Engineer: The target is a Gfo/Idh/MocA family oxidoreductase from unclassified Okeania, possibly a single domain of it.

Target sequence: MTDTLRFGIVGTGWIARVIAQGLVDAKNCALVGVASRSISRAQEFGQQFGDVKGFDSWQDLIAWSGVDAIYIATPTALKEEIAVVAAQQKKHVLVDKPFY

Starting nanobody, numbered sequentially: QVQLVESGGGLVQAGGSLRLSCAASGSLSGVIVMGWYRQAPGKQRELVAAISIKGLAGYADSVKGRFTLSRDNAKNTVYLQMNSLKPEDTAVYYCNVAGLRSYWGQGTQVTVSS

Predicted starting complex, target first:
């Protein structure tokens, strides 16, 4: 049991970079993983922020026991699918959401 | 609870500038990012710019080079400097603070006439 929530990010775009820095700077949060369809992009992105594990699938990131919460930083079309899968696996879900 | 108060909107001619302010008050623990969204009539709300607590900012392609987001930590306020405004920038602009919970301002209208 830890006071620190371990976050994974899905996506490696400009908003993912801002969120990653925010997580690194925040108390009681840590960035532990990032997923991209390109493993090299995920690894390169993660290296900018410390000891961050790269994944080549968002499904593998969500299933990983090292993560507690998922920040979804992908285009709108994928957000709902990723959120449903993360919730089914009992992970906290955060999304920069579009509004109705 | 976090309250957000936007100001600085208005009517401006194309090519002009406006500066939006968003003052945050209340419990700010757990905040990861602050930012601005906008919603034009008949369109979905879109992310415009976001800034981390310590000042890393990012921008949507449509505003890159024209808009600058900055943060005054002493006042818990973010500023969106909007230069070279175009009619397509016309929208209601909403401040957002995000982390484990998300908070929104009431919106401020920006109208850019041709």
């Amino acid at each position: 049991m830890t006071d620190t929530l371990r976050f994974g990010i899905v996506g490696t775009g400009w908003i993912a970079r801002v969120i990653a820095q925010g997580l690194v700077d925040a108390k009681n949060c840590a960035l532990v993983g990032v997923a991209s369809r390109s493993i090299s992009r995920a690894q390169e992105f993660g290296q900018q922020f410390g000891d961050v594990k790269g994944f080549d699938s968002w499904q593998d990131l969500i299933a990983w026991s090292g993560v507690d919460a998922i920040y979804i930083a992908t285009p709108t079309a994928l957000k709902e699918e990723i959120a449903v899968v993360a919730a089914q696996q009992k992970k906290h879900v955060l999304v920069d959401k579009p509004f109705y | 609870q976090v309250q957000l108060v936007e100001s600085g909107g208005g009517l401006v001619q194309a090519g002009g500038s406006l500066r939006l302010s968003c003052a945050a008050s209340g419990s700010l623990s757990g905040v990861i990012v602050m930012g601005w969204y906008r919603q034009a009539p008949g369109k979905q709300r879109e992310l415009v710019a976001a800034i981390s607590i310590k000042g890393l900012a990012g921008y949507a392609d449509s505003v890159k080079g024209r808009f600058t987001l900055s943060r005054d930590n002493a006042k818990n306020t973010v500023y969106l400097q909007m230069n070279s405004l175009k009619p397509e920038d016309t929208a209601v602009y909403y401040c957002n603070v995000a982390g484990l919970r998300s908070y929104w301002g009431q919106g401020t209208q920006v109208t850019v006439s041709s």

Analyst: Every structure and binding effect here, however plausible, is computed rather than measured.

Engineer: The first design makes S52A and I53R in the nanobody's CDR2. S52 rests against the target's Q21, while I53 has no steady contact. What happens?

Analyst: Predicted affinity is higher, so this becomes the incumbent. A52 still meets Q21, R53 grazes the target's D25, and binder V33 gains packing against target V18. Alanine may fit this helix more snugly, or arginine may complement the acidic D25; their contributions can't be separated.

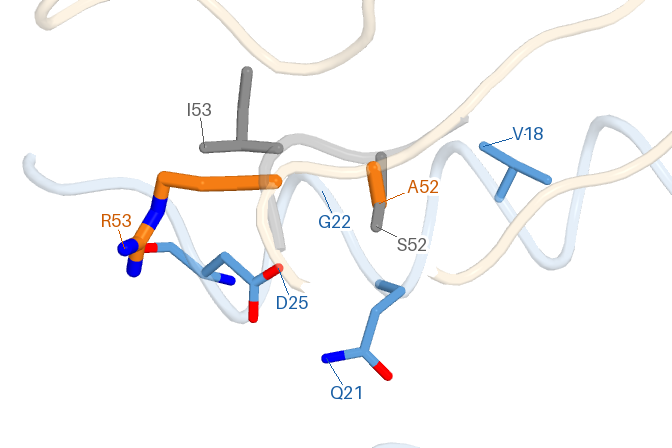
S52A and I53R near target V18, Q21, G22 and D25, with old side chains gray, new ones orange and target residues blue. These views use one predicted model apiece and draw its polar contacts as dashes; only those that persist from model to model count as bonds in the text.

Engineer: What about G58H in CDR2 with L100F in CDR3? G58 brushes the target's W14 and V18, and L100 packs against its L5, F7 and H92.

Analyst: Predicted affinity is far lower, and no reliable binding arrangement emerges. Histidine may crowd the helix where glycine takes almost no room, though either substitution could be responsible.

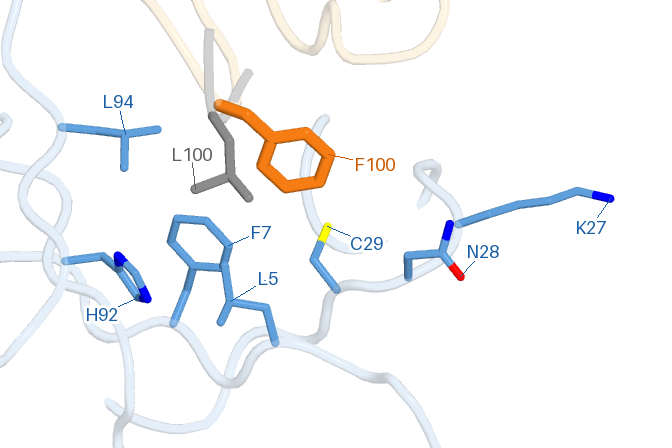
L100F among target L5, F7, K27, N28, C29, H92 and L94.

Engineer: Next come M34W in CDR1 and A98N in CDR3. Neither original residue touches the target steadily.

Analyst: This pair is carried forward, with higher predicted affinity. N98 hydrogen-bonds to the target's Y71 and the backbone of its V95, while W34 makes no steady contact. Binder I32 also gains packing on Y71, and binder L56 on target V18. Asparagine's amide plausibly anchors CDR3 as a methyl group cannot, though tryptophan could help indirectly.

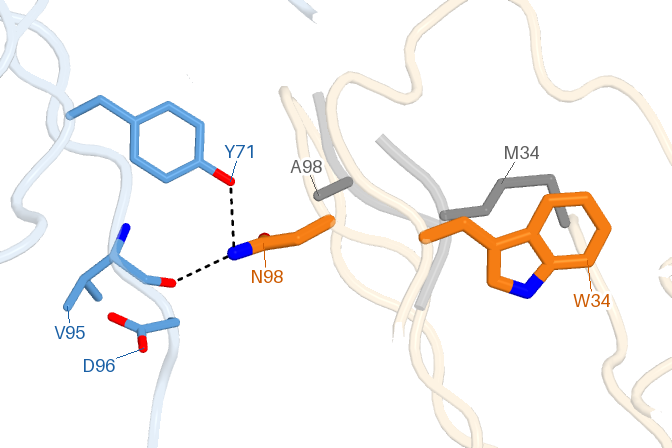
A98N and M34W, with target Y71, V95 and D96.

Engineer: And A57W with G58M? Both CDR2 residues lightly touch the target's V18, and G58 also its W14.

Analyst: The result is far lower predicted affinity. The nanobody has no convincing placement, perhaps because two large side chains cannot fit where the loop runs beside the helix.

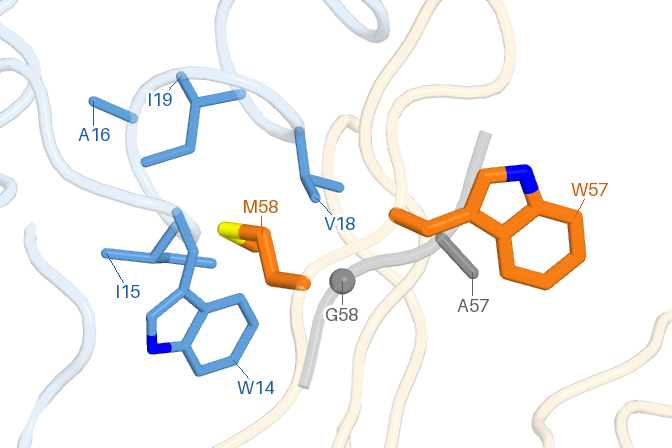
G58M and A57W laid onto the earlier design's pose, beside target W14, I15, A16, V18 and I19.

Engineer: Take I51M and G99F. I51 in CDR2 just reaches the target's V18, and G99 in CDR3 skims its Y71 and L94.

Analyst: Predicted affinity falls far below the incumbent's. M51 and F99 only graze V18 and L94 respectively. Binder N98 loses its bond to target V95, and binder I32 and L56 lose their packing on target Y71 and V18. Replacing the flexible glycine may distort CDR3 beside its anchor.

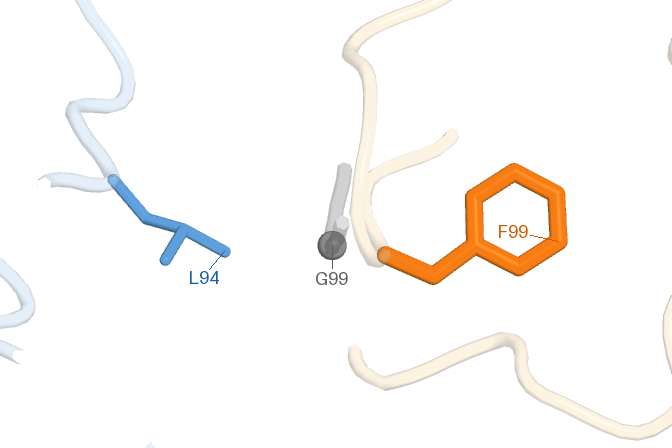
G99F beside target L94.

Engineer: Suppose A52S and N98A restore two starting residues. A52 sits against the target's Q21, and N98 bonds to its Y71 and V95.

Analyst: That gives much lower predicted affinity. S52 keeps the Q21 contact, but A98 merely brushes Y71. Binder I32 and L56 again slip from Y71 and V18, and binder K54 loses a backbone hydrogen bond to target D25. This supports a role for the amide, although the serine may share the blame.

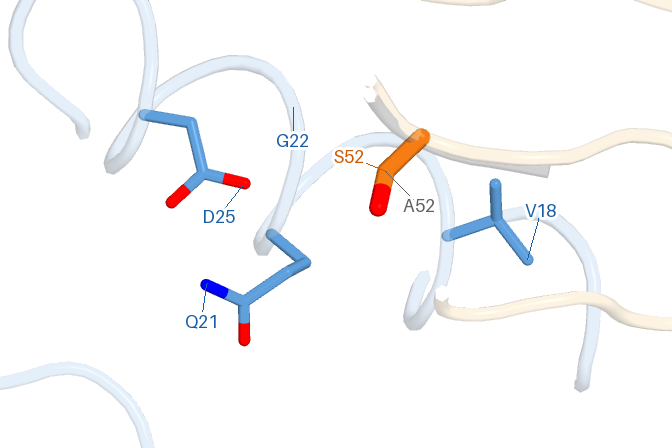
A52S near target V18, Q21, G22 and D25.

Engineer: How does N98A fare with I51Y? It removes the same hydrogen-bonding side chain, along with an isoleucine at the edge of the target's V18.

Analyst: Predicted affinity is again far lower, this time without a dependable pose. Other designs dock with A98, so the bulky tyrosine probably adds trouble of its own, perhaps by disturbing CDR2.

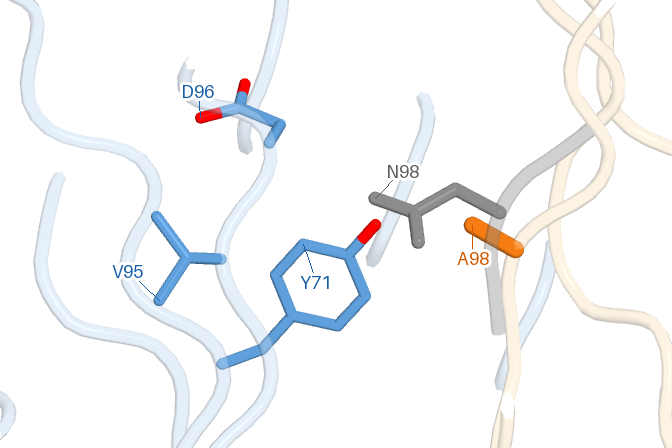
N98A with target Y71, V95 and D96.

Engineer: Now A50I and Y59F, both in CDR2. A50 lies against the target's W14, which Y59 touches only lightly.

Analyst: The incumbent stays, as predicted affinity is lower. I50 packs against target W14, I15 and V18, and F59 still grazes W14. The broader contact doesn't explain the decline. Isoleucine might strain a tight fit, or the tyrosine hydroxyl might matter.

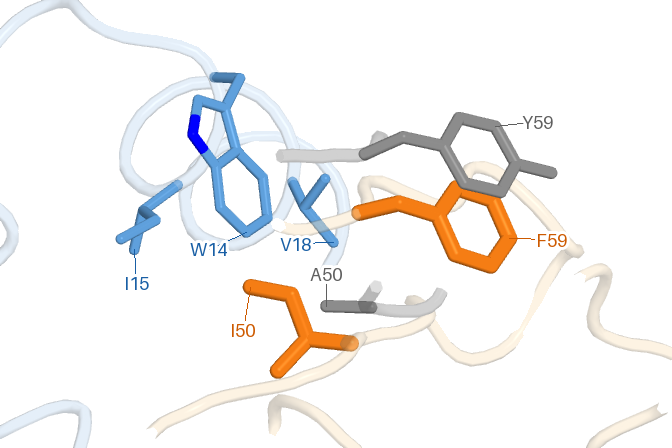
A50I and Y59F beside target W14, I15 and V18.

Engineer: What of R53F with G58L? R53 has a glancing contact with the target's D25, as G58 does with its W14 and V18.

Analyst: Predicted affinity comes out far lower, with no trustworthy complex. Losing the charge near D25 may hurt, but this is also another design that adds a side chain at 58, which suggests a shortage of room there.

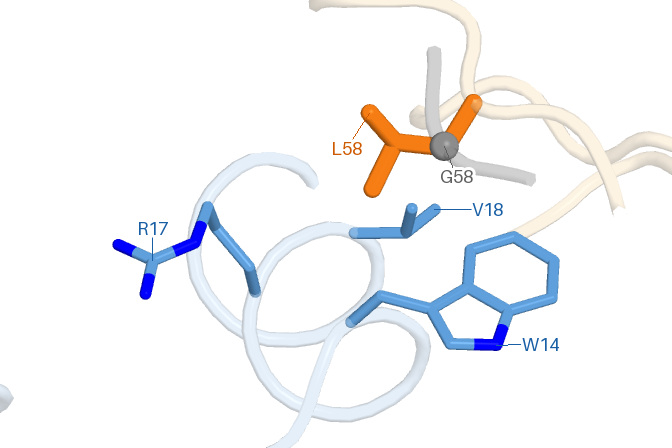
G58L near target W14, R17 and V18.

Engineer: Consider A52L and Y59F, replacing the alanine against the target's Q21 and the tyrosine that skims its W14.

Analyst: The pair has much lower predicted affinity, and its placement is uncertain. Since the earlier design with F59 still docks, leucine is the likelier culprit, probably too large for the space against the helix.

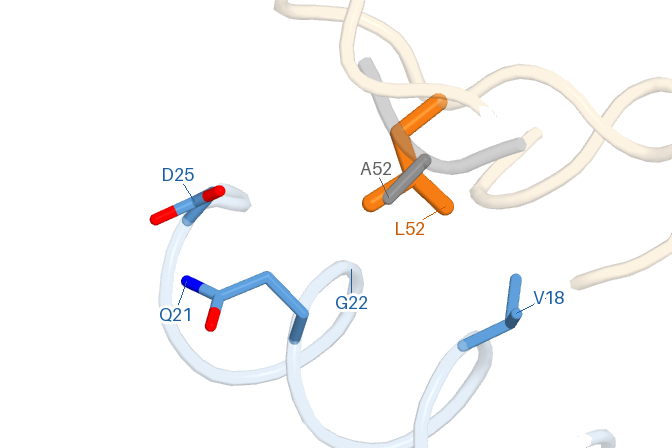
A52L near target V18, Q21, G22 and D25.

Engineer: And A52P with G99Q? A52 contacts the target's Q21, and G99 lies lightly against its Y71 and L94.

Analyst: Here predicted affinity is lower. P52 packs against target V18 and Q21, while Q99 has no steady contact. Binder R53 gains a salt bridge to target D25, but K54 loses its backbone bond there. Binder L56 trades its packing on V18 and Q21 for a backbone bond to Q21. Compact, rigid proline seems to fit while reshaping CDR2, and even a new salt bridge doesn't offset the pair's costs.

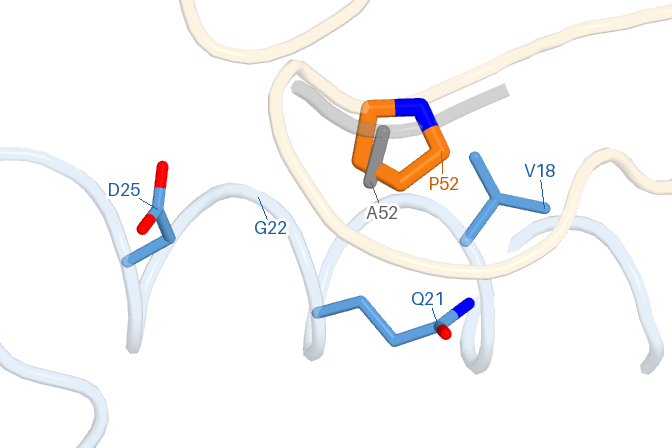
A52P beside target V18, Q21, G22 and D25.

Engineer: Then K54N and A57Y in CDR2. K54 rests on the target's D25 and bonds to it through the backbone; A57 just reaches its V18.

Analyst: Far lower predicted affinity, and no credible pose. Asparagine gives up lysine's length and positive charge beside an acidic residue. Tyrosine at 57 may also crowd the site, as tryptophan might have earlier.

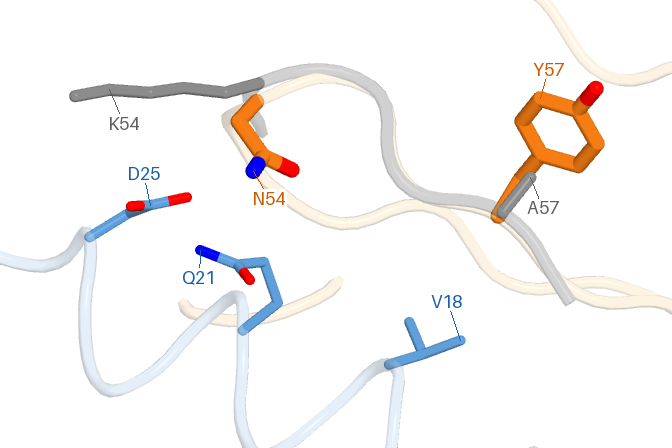
K54N and A57Y with target V18, Q21 and D25.

Engineer: What do A50W and A52Y do? These alanines face the target's W14 and Q21 respectively.

Analyst: They leave predicted affinity far lower, with the docking unresolved. Both put large rings where a methyl group already reaches the helix, so a clash is a reasonable guess.

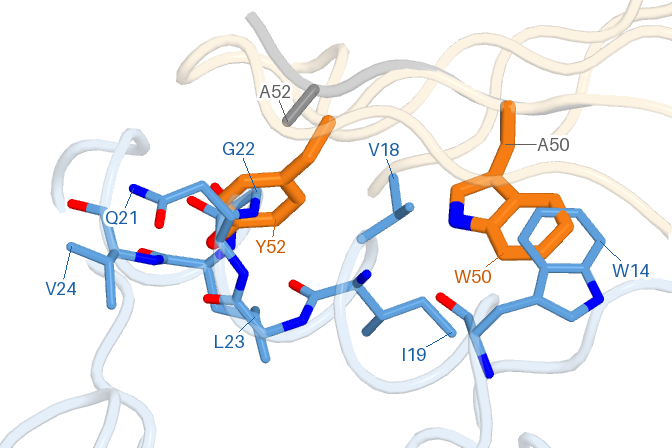
A52Y and A50W laid onto the earlier design's pose, with target W14, V18, I19, A20, Q21, G22, L23 and V24.

Engineer: Next is L56R with G99N. L56 in CDR2 packs against the target's V18 and Q21, and G99 brushes its Y71 and L94.

Analyst: Predicted affinity ends up much lower. Neither new residue holds a steady contact. Binder L100 gains packing on target F7, but the bonds from binder K54 to target D25 and binder N98 to target V95 disappear. Charged arginine is probably a poor cover for hydrophobic V18, and every replacement of G99 has accompanied a decline.

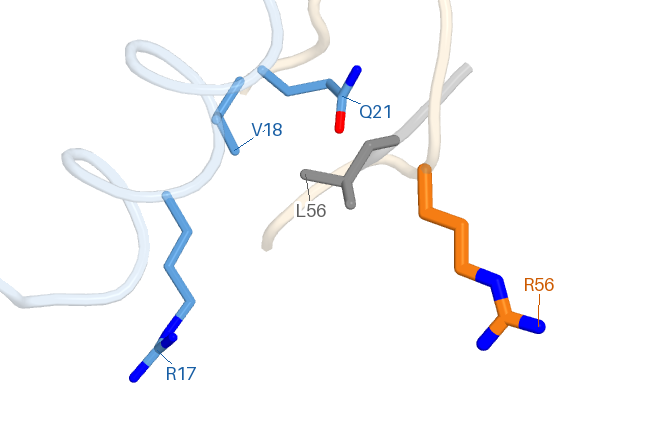
L56R near target R17, V18 and Q21.

Engineer: How about G58S and L100G? G58 skims the target's W14 and V18, while L100 leans on its L5.

Analyst: Predicted affinity is far lower here, and no pose is convincing. Glycine at 100 removes a hydrophobic contact and may loosen CDR3. Even serine may be too much at 58, though the pairing leaves that open.

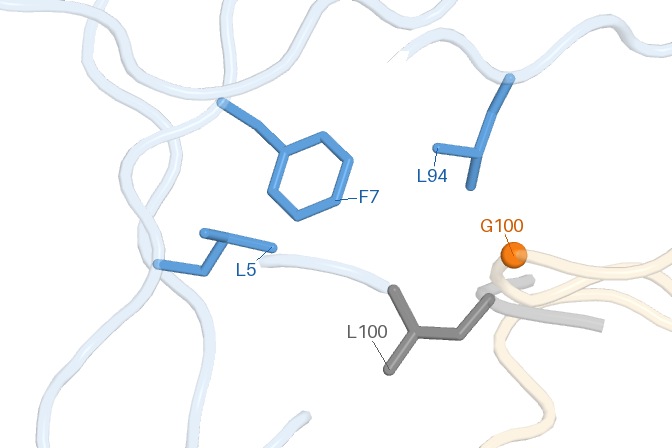
L100G with target L5, F7 and L94.

Engineer: In CDR1, take V33G and W34M. V33 nestles against the target's V18 and I19, whereas W34 has no steady contact.

Analyst: The design has far lower predicted affinity. Neither G33 nor M34 engages the target steadily. Binder I32 and L56 lose their packing on target Y71 and V18, and binder K54 its bond to target D25. Removing valine likely leaves a hydrophobic gap, and any indirect support from tryptophan goes too.

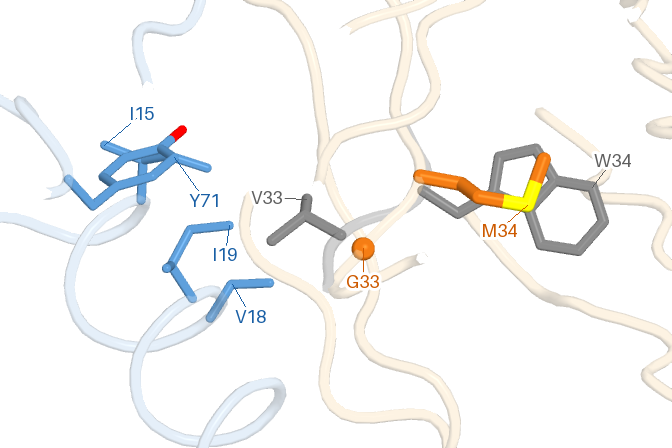
V33G and W34M, with target I15, V18, I19 and Y71.

Engineer: And V33I with L100F? The valine contacts the target's V18 and I19, and the leucine its L5.

Analyst: Predicted affinity is higher, making this the new incumbent. I33 keeps the packing on V18 and I19, while F100 spans the target's L5, F7 and C29. The ring plausibly covers these nonpolar strand residues more fully, and isoleucine may fill its site better, though neither is tested alone. It also points to G58H as the problem in the earlier design containing L100F.

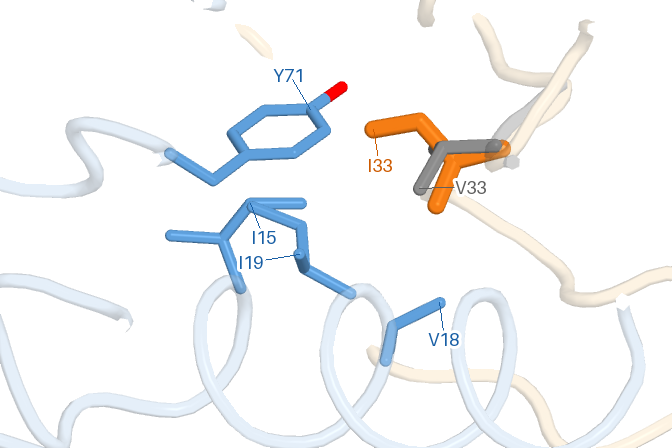
V33I beside target I15, V18, I19 and Y71.

Engineer: What about A50F and L56N? In this incumbent, A50 lightly touches the target's W14, I15 and V18, and L56 packs against its V18 and Q21.

Analyst: Predicted affinity is far lower, with no reliable arrangement for the complex. Phenylalanine may overfill position 50, consistent with the other enlargements there, while polar asparagine gives up leucine's hydrophobic surface.

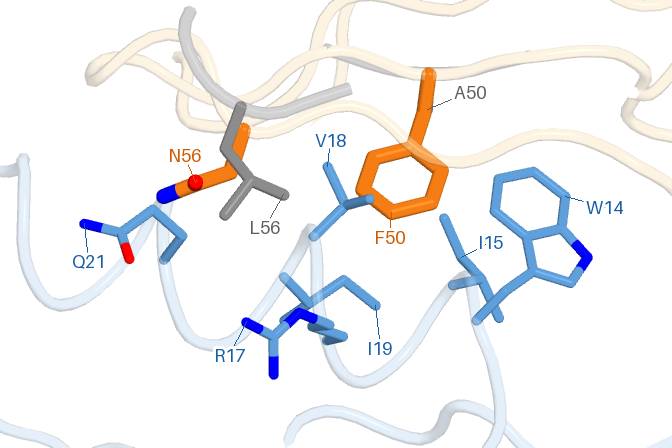
L56N and A50F laid onto the earlier design's pose, with target W14, I15, R17, V18, I19 and Q21.

Engineer: Which design is best overall?

Analyst: The one carrying V33I, M34W, S52A, I53R, A98N and L100F. Its predicted affinity is far higher than the starting nanobody's, and its interface is modelled with confidence.

Final sequence: QVQLVESGGGLVQAGGSLRLSCAASGSLSGVIIWGWYRQAPGKQRELVAAIARKGLAGYADSVKGRFTLSRDNAKNTVYLQMNSLKPEDTAVYYCNVNGFRSYWGQGTQVTVSS

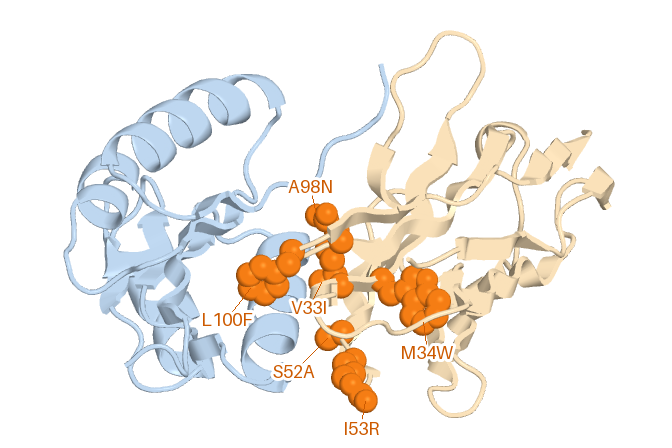
The whole final complex, with the target pale blue, the binder pale orange and side chains that differ from the start as orange spheres.

Engineer: So what does this target want from a binder?

Analyst: The predictions favor hydrophobic cover along the target's helix from W14 to D25. Framework L47 meets target W14 and I15, binder I33 meets V18 and I19, and binder L56 meets V18 and Q21. Binder I32 bridges the target's I19, G22, L23 and Y71. At the helix's end, binder R53 and K54 make backbone hydrogen bonds to D25, though the value of their charges is unproven.

In CDR3, the predictions favor an amide at 98, bonding to target Y71 and the V95 backbone while resting against D96, and an aromatic ring at 100 over target L5, F7 and C29. Binder W34 is retained without a clear interface role.

Elsewhere, small residues fare best: alanine at binder positions 50, 52 and 57, and glycine at 58 and 99. Because the substitutions come in pairs, these preferences are inferences. The pattern argues against adding bulk at those positions, replacing I51, stripping the side chains from 33 or 100, removing the amide at 98, or making 56 polar.